The target is a thioesterase from Actinomycetes, possibly a single domain of the enzyme.

Target sequence: MAAGETLQVDDGGRLIAFTYDDMMRYHGPHSPAGVAVAFKVMQRAFGELCADAPPPRRSVAVRTAFRGPGARDGFEAVLRAVTGGRYVVDRSLVRGDRGRLLEDFVFEVTIGRRAATLLLRDGFVTEEFIDLARIEGRTPEQERRLDELKAALAQQVMAADARDLFDLE

Starting minibinder sequence: MTIDEIYDRLYHVYYGGKSDRGEMERVLAEGEQYVADHPGNPAEEDSFIWARNLIRKIRAYLERTAQ

Backbone model:
């Protein structure tokens, strides 16, 4: 994990910075991969939509097909987007043509009047991860394995450059 | 109310850390009733799987802490 990576937002004229670890302290240990994806979504989107300065904190909104609680908490921690009514899970954003591994990893970010849709690229989410995530009534062994895969995916996502993680639309 | 909204309520009472036991029991009952009343379709099956898994976790927690 690169300890120096931060996300910055402008909260009423005061710059505040968040690390991945800050987001994880808010979320807890449960969904590190979703937190990592949210971090990189914001990193990429801020660079694309607000390159000259940190965005105003309350100007950022997220619509996503992805329902994972780590991503939700990551957006809340940095943006207060859930509290502010600026975070929406919208299943109409699912991109079925991208396949079962990628179809849910769709994030539409709006900053002011500008918007971009970020689509997670192939090579990160595995069939094993999705297969385990879709098991109803997982055994303790399956839960342990899924936790291992979540941690591994989080490490891989955080190690990747945000420009390499997403297709942009 | 949608399955995504039900999942969000279940998530909040289980992972949010602010709900008392009574609130957790009420939200669990609401989630169980919703799932029973709304058989899913293939396009929503993952959403129902996630909700039912969380229902199991909440139920197990409540049983474990009732002693």
């Amino acid at each position: 994990m690169a300890a120096g990576e931060t996300l910055q937002v402008d909260d009423g004229g005061r710059l505040i910075a968040f690390t991945y670890d800050d987001m994880m302290r808010y979320h807890g240990p449960h969904s590190p991969a979703g937190v990592a994806v949210a971090f990189k979504v914001m990193q990429r989107a801020f660079g694309e939509l607000c390159a000259d300065a940190p965005p105003p904190r309350r100007s950022v909104a997220v619509r996503t097909a992805f329902r994972g609680p780590g991503a939700r908490d990551g957006f809340e921690a940095v943006l207060r987007a859930v509290t502010g009514g600026r975070y929406v899970v919208d299943r109409s954003l699912v991109r079925g043509d991208r396949g079962r591994l990628l179809e849910d990893f769709v994030f539409e970010v709006t900053i002011g009047r500008r918007a971009a849709t970020l689509l997670l690229r192939d090579g990160f989410v595995t069939e094993e991860f999705i297969d385990l995530a879709r098991i109803e009534g997982r055994t303790p062994e399956q839960e342990r394995r899924l936790d291992e895969l979540k941690a591994a995916l989080a490490q891989q996502v955080m190690a990747a450059d945000a420009r390499d993680l997403f297709d942009l639309e | 109310m949608t399955i995504d909204e039900i999942y969000d309520r279940l998530y909040h009472v289980y992972y949010g850390g602010k709900s008392d036991r009574g609130e957790m029991e009420r939200v669990l009952a609401e989630g169980e009733q919703y799932v029973a009343d709304h058989p899913g379709n293939p396009a929503e099956e993952d959403s129902f799987i996630w909700a039912r898994n969380l229902i199991r976790k909440i139920r197990a927690y409540l049983e474990r802490t009732a002693q």

All structures and binding outcomes described here come from computation, and none has been measured.

The first replacement is p.Asn53Ser, in the binder's third helix, where Asn53 hydrogen-bonds to the backbone of the target's Ile135 and Gly137. Scored against the target, this variant shows a predicted loss in affinity. It cannot be placed reliably, so its contacts are unknown. Serine may be too short to reach the backbone groups that the asparagine amide engages. The starting design remains the best design so far.

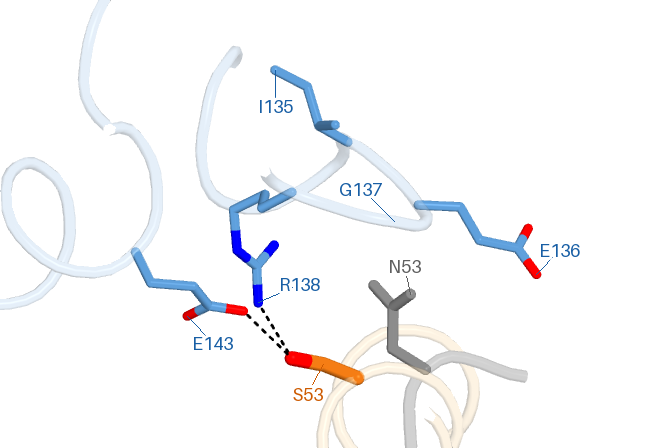
Close-up of p.Asn53Ser, with the old side chain in gray, the new one in orange, and target residues Ile135 through Arg138 and Glu143 in blue. These views use one predicted model apiece and draw its polar contacts as dashes; only those that persist from model to model count as bonds in the text.

The replacement p.Asn53Phe puts an aromatic ring in place of the same hydrogen-bonding amide. Set against the best design so far, it is predicted to bind worse. Again no dependable arrangement of the complex emerges. Phenylalanine is bulky and has no polar group to offer the target's backbone, which probably explains the result. Asn53 stays.

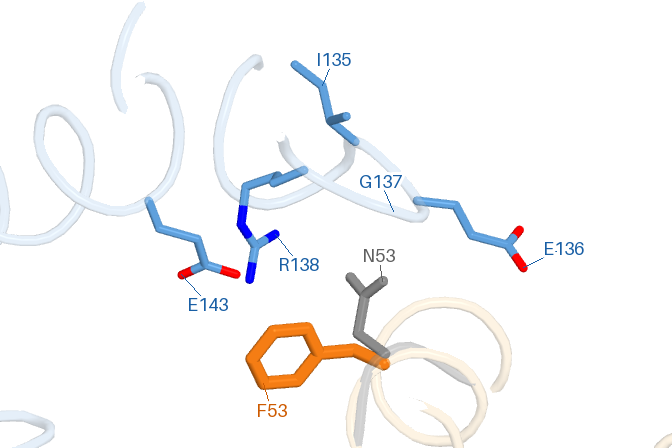
The p.Asn53Phe variant laid onto the earlier design's pose, beside target Ile135 through Arg138 and Glu143.

In the binder's first helix, p.Tyr11Ile replaces a tyrosine that rests on the target's Pro69 and hydrogen-bonds to its Asp73. With this replacement introduced, predicted affinity rises. Ile11 gives up the hydrogen bond but touches both Pro69 and target Arg72. The binder's Tyr7 now meets target Arg67 and its Tyr15 meets Pro69, while its Asp4 trades a salt bridge with Arg67 for contact with target Arg91. A smaller nonpolar side chain probably lets the helix settle more snugly. Ile11 is carried forward.

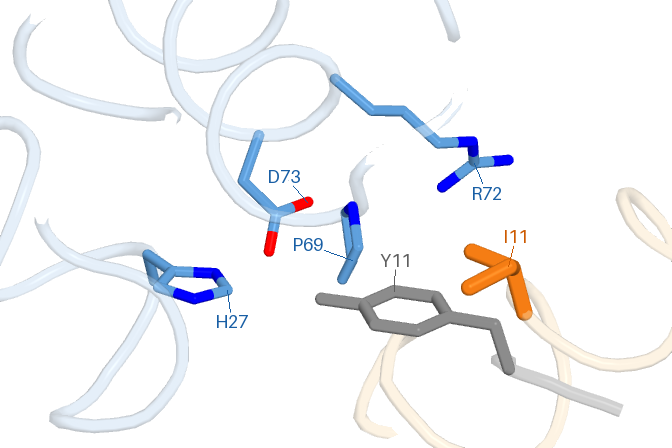
Close-up of p.Tyr11Ile with target His27, Pro69, Arg72 and Asp73.

In the third helix, p.Trp50Tyr changes a residue that lies against the target's Arg67. When you put this replacement into the binder, predicted affinity increases. Tyr50 keeps that contact and also reaches target Arg134. Aromatic rings pair well with arginine side chains, and the slimmer ring may fit this spot more easily. Tyr50 joins the best design so far.

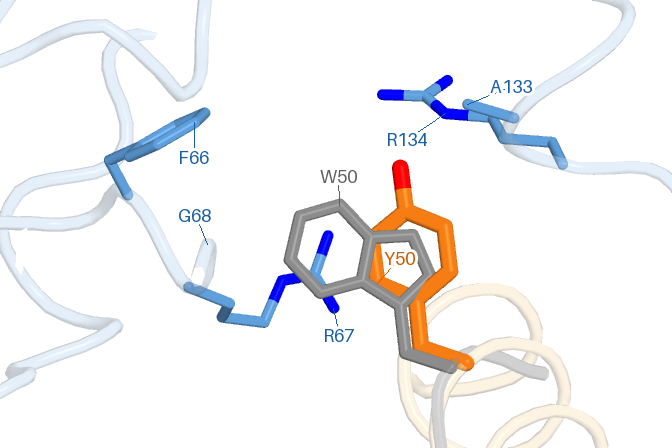
Close-up of p.Trp50Tyr with target Phe66, Arg67, Gly68, Ala133 and Arg134.

The next variant combines p.Asp8Gln, p.Asp46Glu and p.Arg56Ile. The binder's Asp8 forms a salt bridge with target Arg72. Its Asp46 pairs with target Arg134 while lying near the like-charged Glu103, and its Arg56 lies along target Glu136 and Gly137, forming a salt bridge with the glutamate. Compared with the best design so far, the combination produces looser predicted binding. The binder docks differently: Gln8 hydrogen-bonds to the backbone of target Phe46 and Cys50 and touches Asp52, Ala53 and Pro54, while Glu46 and Ile56 find no lasting partners. Losing the charge pairs may unseat it, but no single replacement can be blamed. None is kept.

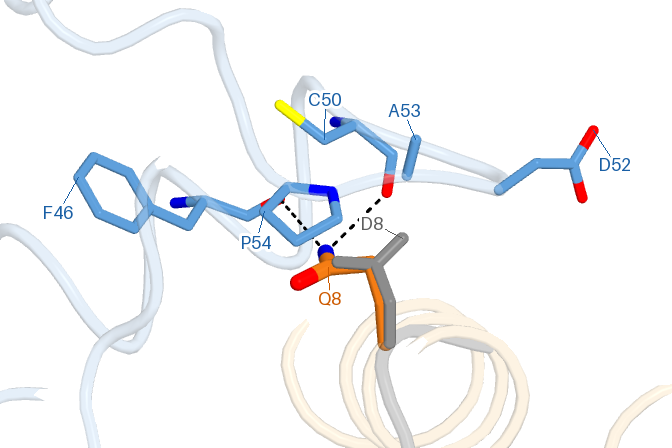
Close-up of p.Asp8Gln, with the old binder laid onto the new pose, near target Phe46, Cys50, Asp52, Ala53 and Pro54.

The replacement p.Asp46Phe removes the binder's charge that pairs with target Arg134 and sits near target Glu103. Scored against the target, the variant shows a predicted drop in affinity. Phe46 still touches Arg134 but cannot form a salt bridge, and the binder's Ile49 loses contact with that arginine. The attraction to Arg134 seems to be worth more than any relief from repulsion by Glu103, and Asp46 stays.

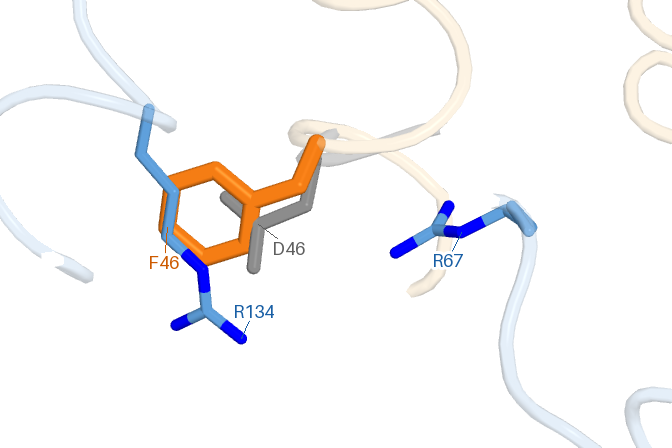
Close-up of p.Asp46Phe with target Arg67 and Arg134.

The replacement p.Asn53Glu returns to the binder's asparagine, which now touches target Glu136 as well as bonding to the backbone on either side of it. Relative to the best design so far, predicted binding is far worse. The variant has no reliable placement. Glutamate is longer than asparagine, cannot donate a hydrogen bond, and would bring negative charge close to Glu136, any of which could matter. It is discarded.

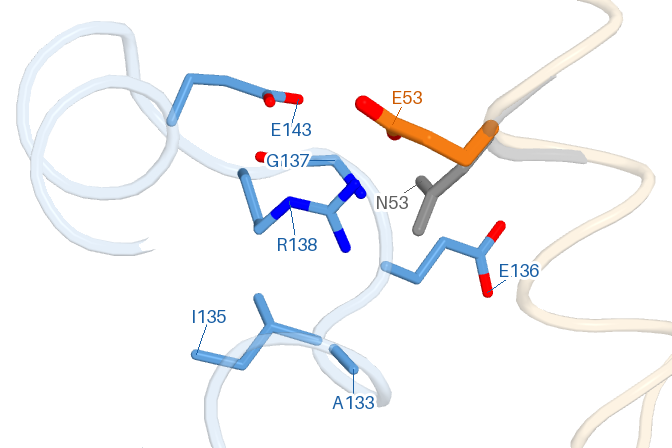
The p.Asn53Glu variant laid onto the earlier design's pose, beside target Ala133, Ile135 through Arg138, and Glu143.

Back in the first helix, p.His12Asp replaces a histidine that only grazes the target's Arg72. With this replacement introduced, predicted affinity holds roughly steady. Asp12 forms a salt bridge with Arg72, but the binder's Asp8 loses its own. The arginine appears simply to change partners, so an added charge need not be an added interaction. His12 is retained.

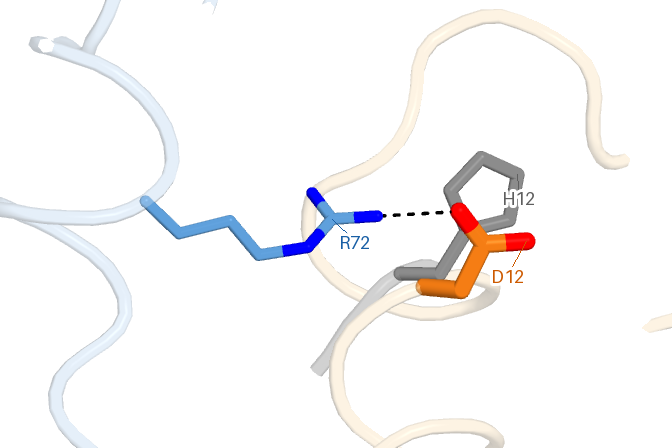
Close-up of p.His12Asp with target Arg72.

Near the start of that helix, p.Asp4Ile replaces an aspartate that touches the target's Arg91 without forming a salt bridge. When you put it into the binder, predicted affinity rises. Ile4 nestles against target Arg67, Val89 and Arg91. Elsewhere, the binder's Asp46 is no longer close to target Glu103, and its Ile49 leaves target Arg134. Arginines have long hydrocarbon stems, and together with the valine these probably make a surface suited to a nonpolar residue. Ile4 is carried forward.

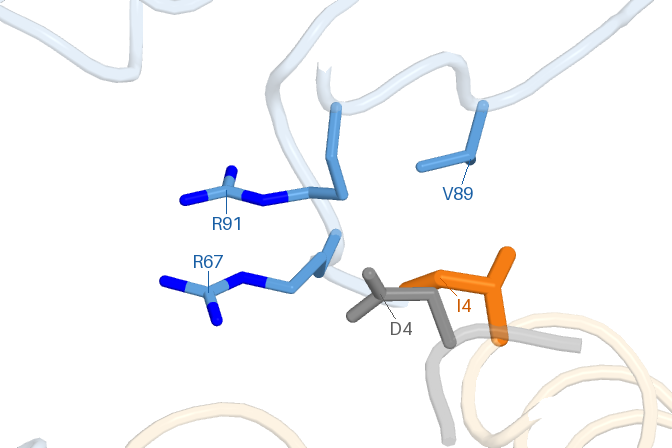
Close-up of p.Asp4Ile with target Arg67, Val89 and Arg91.

The replacement p.Ile49Val shortens a third-helix side chain that leans on the target's Glu136. Compared with the best design so far, it produces looser predicted binding. Val49 touches the same glutamate, so the contacts do not explain the difference. Valine may cover less surface or favor the helix less. Ile49 stays.

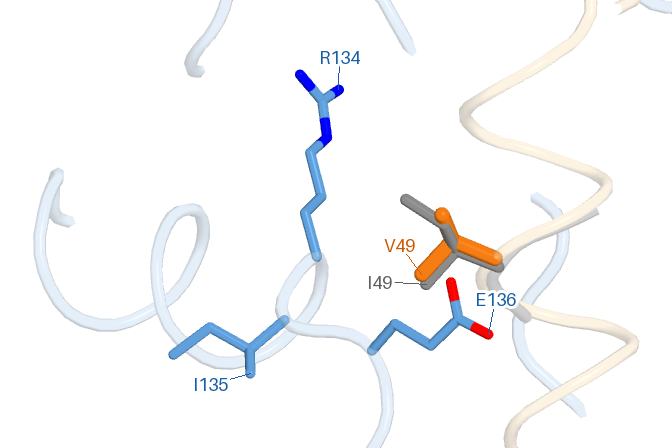
Close-up of p.Ile49Val with target Arg134, Ile135 and Glu136.

Now p.Asn53Phe is tried in a binder carrying Ile4, Ile11 and Tyr50, where Asn53 still bonds to the backbone of target Ile135 and Gly137 and touches Glu136. Scored against the target, this variant shows a large predicted loss in affinity. Its position on the target is again uncertain. The gains made elsewhere apparently cannot make up for exchanging the amide for a ring, and it is not kept.

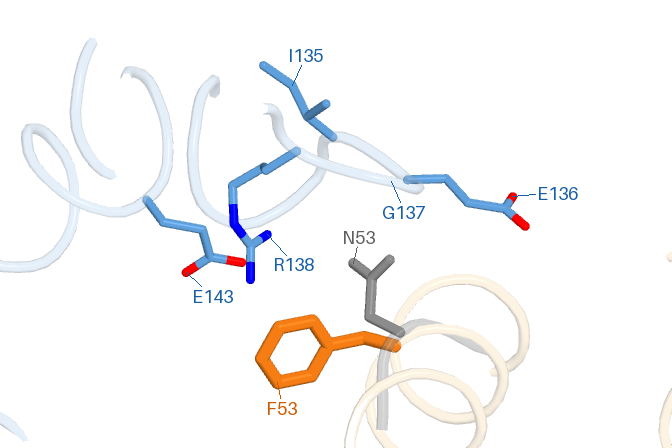
The p.Asn53Phe variant laid onto the earlier design's pose, with target Ile135 through Arg138 and Glu143 drawn.

In the first helix, p.Tyr15Ile replaces a ring that contacts the target's His30 and Pro69. Against the best design so far, it is predicted to bind worse. Ile15 makes no persistent contact, the binder shifts, and its Arg56 loses both packing and charge pairing with target Glu136. The exchange that helps at position 11 does not transfer here, probably because position 15 needs the reach of the ring. Tyr15 stays.

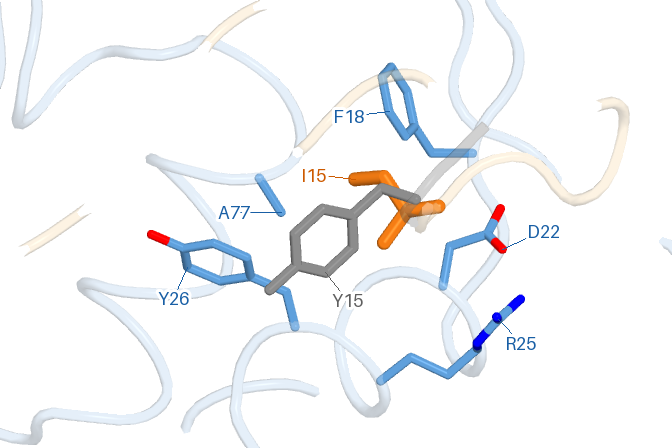
Close-up of p.Tyr15Ile, with the old binder laid onto the new pose, near target Phe18, Asp22, Arg25, Tyr26 and Ala77.

The replacement p.Asn53Ser is also repeated in the current binder, shortening the side chain that engages target Ile135, Glu136 and Gly137. With it introduced, predicted affinity falls sharply. No trustworthy placement is found. Since a smaller polar residue, an aromatic one and an acidic one all lose ground, the site seems to need both the length and the hydrogen-bonding pattern of asparagine. Asn53 remains.

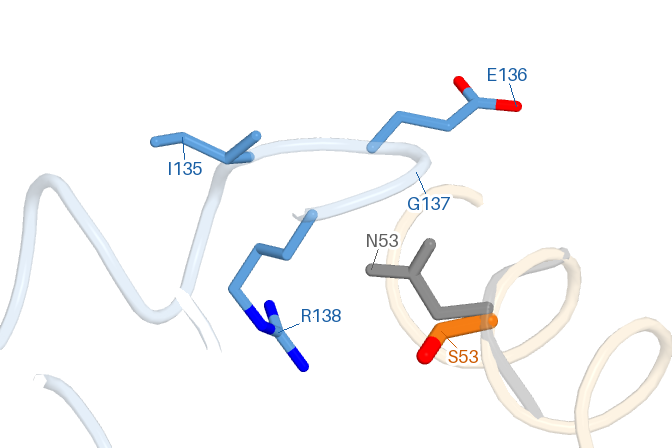
The p.Asn53Ser variant laid onto the earlier design's pose, beside target Ile135 through Arg138.

One helical turn along, p.Arg56Lys alters the binder residue that lies over target Glu136 and Gly137 and forms a salt bridge with the glutamate. When you put this replacement into the binder, predicted affinity drops steeply. The complex cannot be modelled with confidence. Lysine keeps the positive charge, so the likely difference is arginine's flat guanidinium group, which offers more hydrogen bonds and a broader surface. Arg56 is retained.

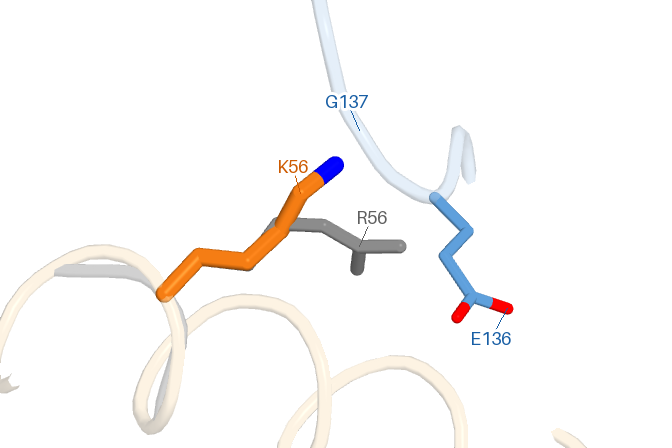
The p.Arg56Lys variant laid onto the earlier design's pose, beside target Glu136 and Gly137.

Also in the third helix, p.Ser47Ile removes a hydroxyl that hydrogen-bonds to the target's Arg67. Compared with the best design so far, it produces much looser predicted binding. Ile47 touches Arg67 without bonding to it. The binder's Asp46 now pairs with Arg67 but approaches the like-charged target Asp104, and its Ile49 regains target Arg134. Meanwhile, binder Ile4 loses Arg67 and Ile11 loses target Arg72. A branched nonpolar group probably crowds a spot where Arg67 needs a polar partner. Ser47 stays.

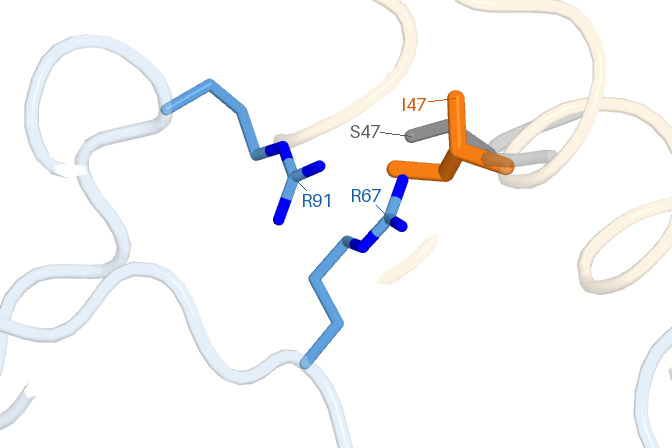
Close-up of p.Ser47Ile with target Arg67 and Arg91.

Another variant combines p.Asp8Asn, p.Glu45Arg and p.Ser47Asp. Beforehand, the binder's Asp8 pairs with target Arg72, its Glu45 has no regular partner, and its Ser47 hydrogen-bonds to target Arg67. Scored against the target, the variant shows a predicted gain in affinity. The binder shifts, and Asn8 touches target Val89 and hydrogen-bonds to its backbone. Arg45 bonds to the backbone of target Arg134, and Asp47 forms salt bridges with target Arg67 and Arg91.

The binder's Tyr7 also gains hydrogen bonds to the Arg67 backbone and to Arg72, along with contact with Val89. In exchange, binder Ile4 leaves Arg67, Ile11 leaves target Pro69, and Tyr15 leaves target His30. The new polar network plausibly outweighs the lost packing, though the credit cannot be divided among the replacements. All three are carried forward.

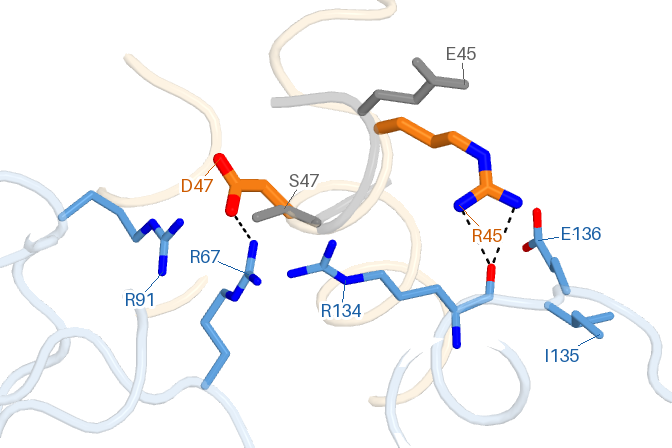
Close-up of p.Ser47Asp and p.Glu45Arg with target Arg67, Arg91, Arg134, Ile135 and Glu136.

The replacement p.Asp47Glu lengthens the binder side chain that bridges target Arg67 and Arg91. Measured by the same prediction against the best design so far, binding is far worse. The variant has no well-defined placement. The charge is unchanged, so the extra methylene probably puts the carboxylate out of position. Together with the isoleucine result, this suggests that position 47 needs to be short as well as polar. Asp47 stays.

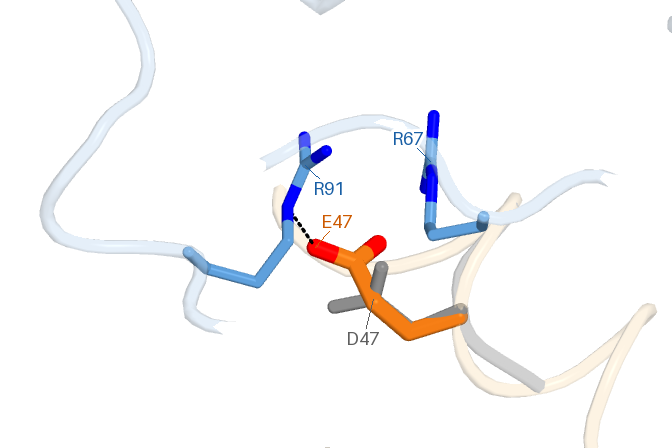
Close-up of p.Asp47Glu with target Arg67 and Arg91.

In the first helix, p.Tyr7Trp enlarges a residue that lies against target Arg67 and Val89 and hydrogen-bonds to the Arg67 backbone and to Arg72. With this replacement introduced, predicted affinity falls a long way. The binder adopts a different pose, with Trp7 against target Gly68 and Pro69. Tryptophan lacks the hydroxyl and may be too wide for the space that tyrosine fills. Tyr7 is retained.

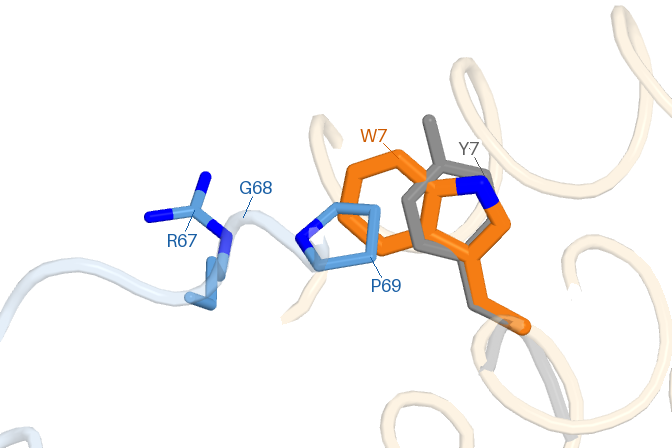
Close-up of p.Tyr7Trp, with the old binder laid onto the new pose, near target Arg67, Gly68 and Pro69.

The replacement p.Asn8Asp restores the binder's original residue where Asn8 touches target Val89 and bonds to its backbone. When you put it into the binder, predicted affinity falls sharply. Asp8 pairs with target Arg72 again and the binder shifts. Its Ile11 returns to target Pro69, and its Tyr15 to His30 and Pro69, while its Tyr7 loses Val89 and the hydrogen bonds to Arg67 and Arg72. With Arg45 and Asp47 present, the neutral amide evidently matters, perhaps because it can donate a hydrogen bond to the backbone and leaves Arg72 free for Tyr7. Asn8 stays.

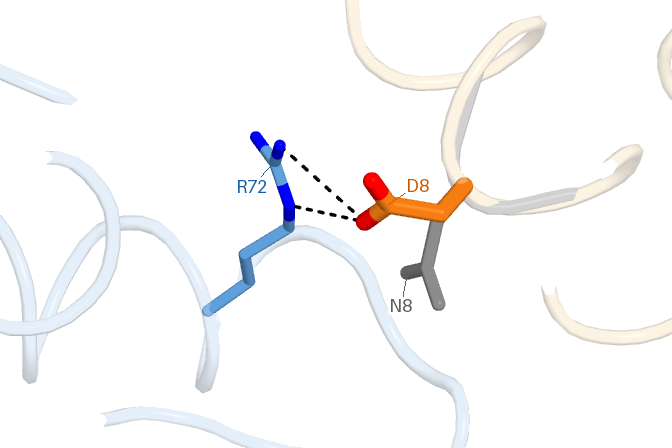
Close-up of p.Asn8Asp, with the old binder laid onto the new pose, near target Arg72.

The best design overall carries p.Asp4Ile, p.Asp8Asn, p.Tyr11Ile, p.Glu45Arg, p.Ser47Asp and p.Trp50Tyr. It is predicted to bind far better than the starting design, and its interface is modelled with confidence.

Final sequence: MTIIEIYNRLIHVYYGGKSDRGEMERVLAEGEQYVADHPGNPAERDDFIYARNLIRKIRAYLERTAQ

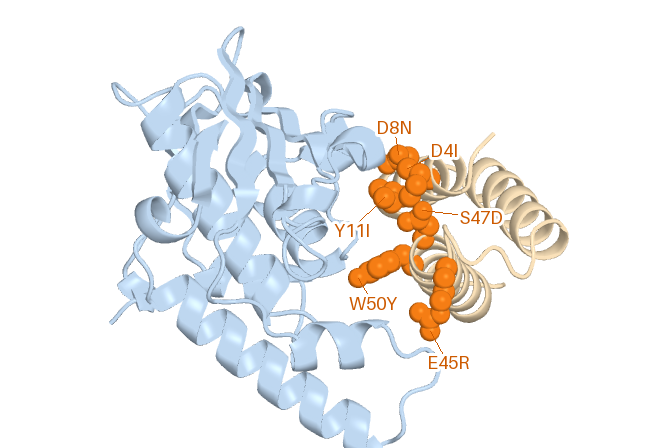
The whole final complex, with the target in pale blue, the binder in pale orange, and side chains that differ from the start as orange spheres.

The predictions favor a binder that meets this arginine-rich surface with a mixture of nonpolar packing and well-placed polar groups. In the first helix, they favor isoleucine at position 4 against target Val89 and Arg91, and at position 11 against target Arg72. Between these, tyrosine at 7 bonds to the target's Arg67 backbone and Arg72, and asparagine at 8 bonds to its Val89 backbone. Tyrosine is preferred at 15, where it ends up bonding to target Arg72 and Asp73 and touching Glu76 and Val82.

In the third helix, the predictions favor aspartate at 46 for target Arg134, aspartate at 47 for target Arg67 and Arg91, and tyrosine at 50 against target Arg67 and Gly68. Binder Ile49 and Arg52 engage target Glu136, and Arg45 reaches the Arg134 backbone, although Arg52 is never varied and Arg45 is never tested alone. Binder Asn53 and Arg56 tolerate none of the replacements tried, yet neither is among the final model's main contacts, so their role in that pose is uncertain.

The predictions disfavor nonpolar residues at binder positions 46, 47 and 53, tryptophan at 7, and a return to negative charge at 8, while an extra acid at 12 brings no clear benefit. They also caution against replacements that merely look conservative: glutamate at 47, valine at 49 and lysine at 56 all lower predicted affinity, suggesting that reach and shape count here as well as charge.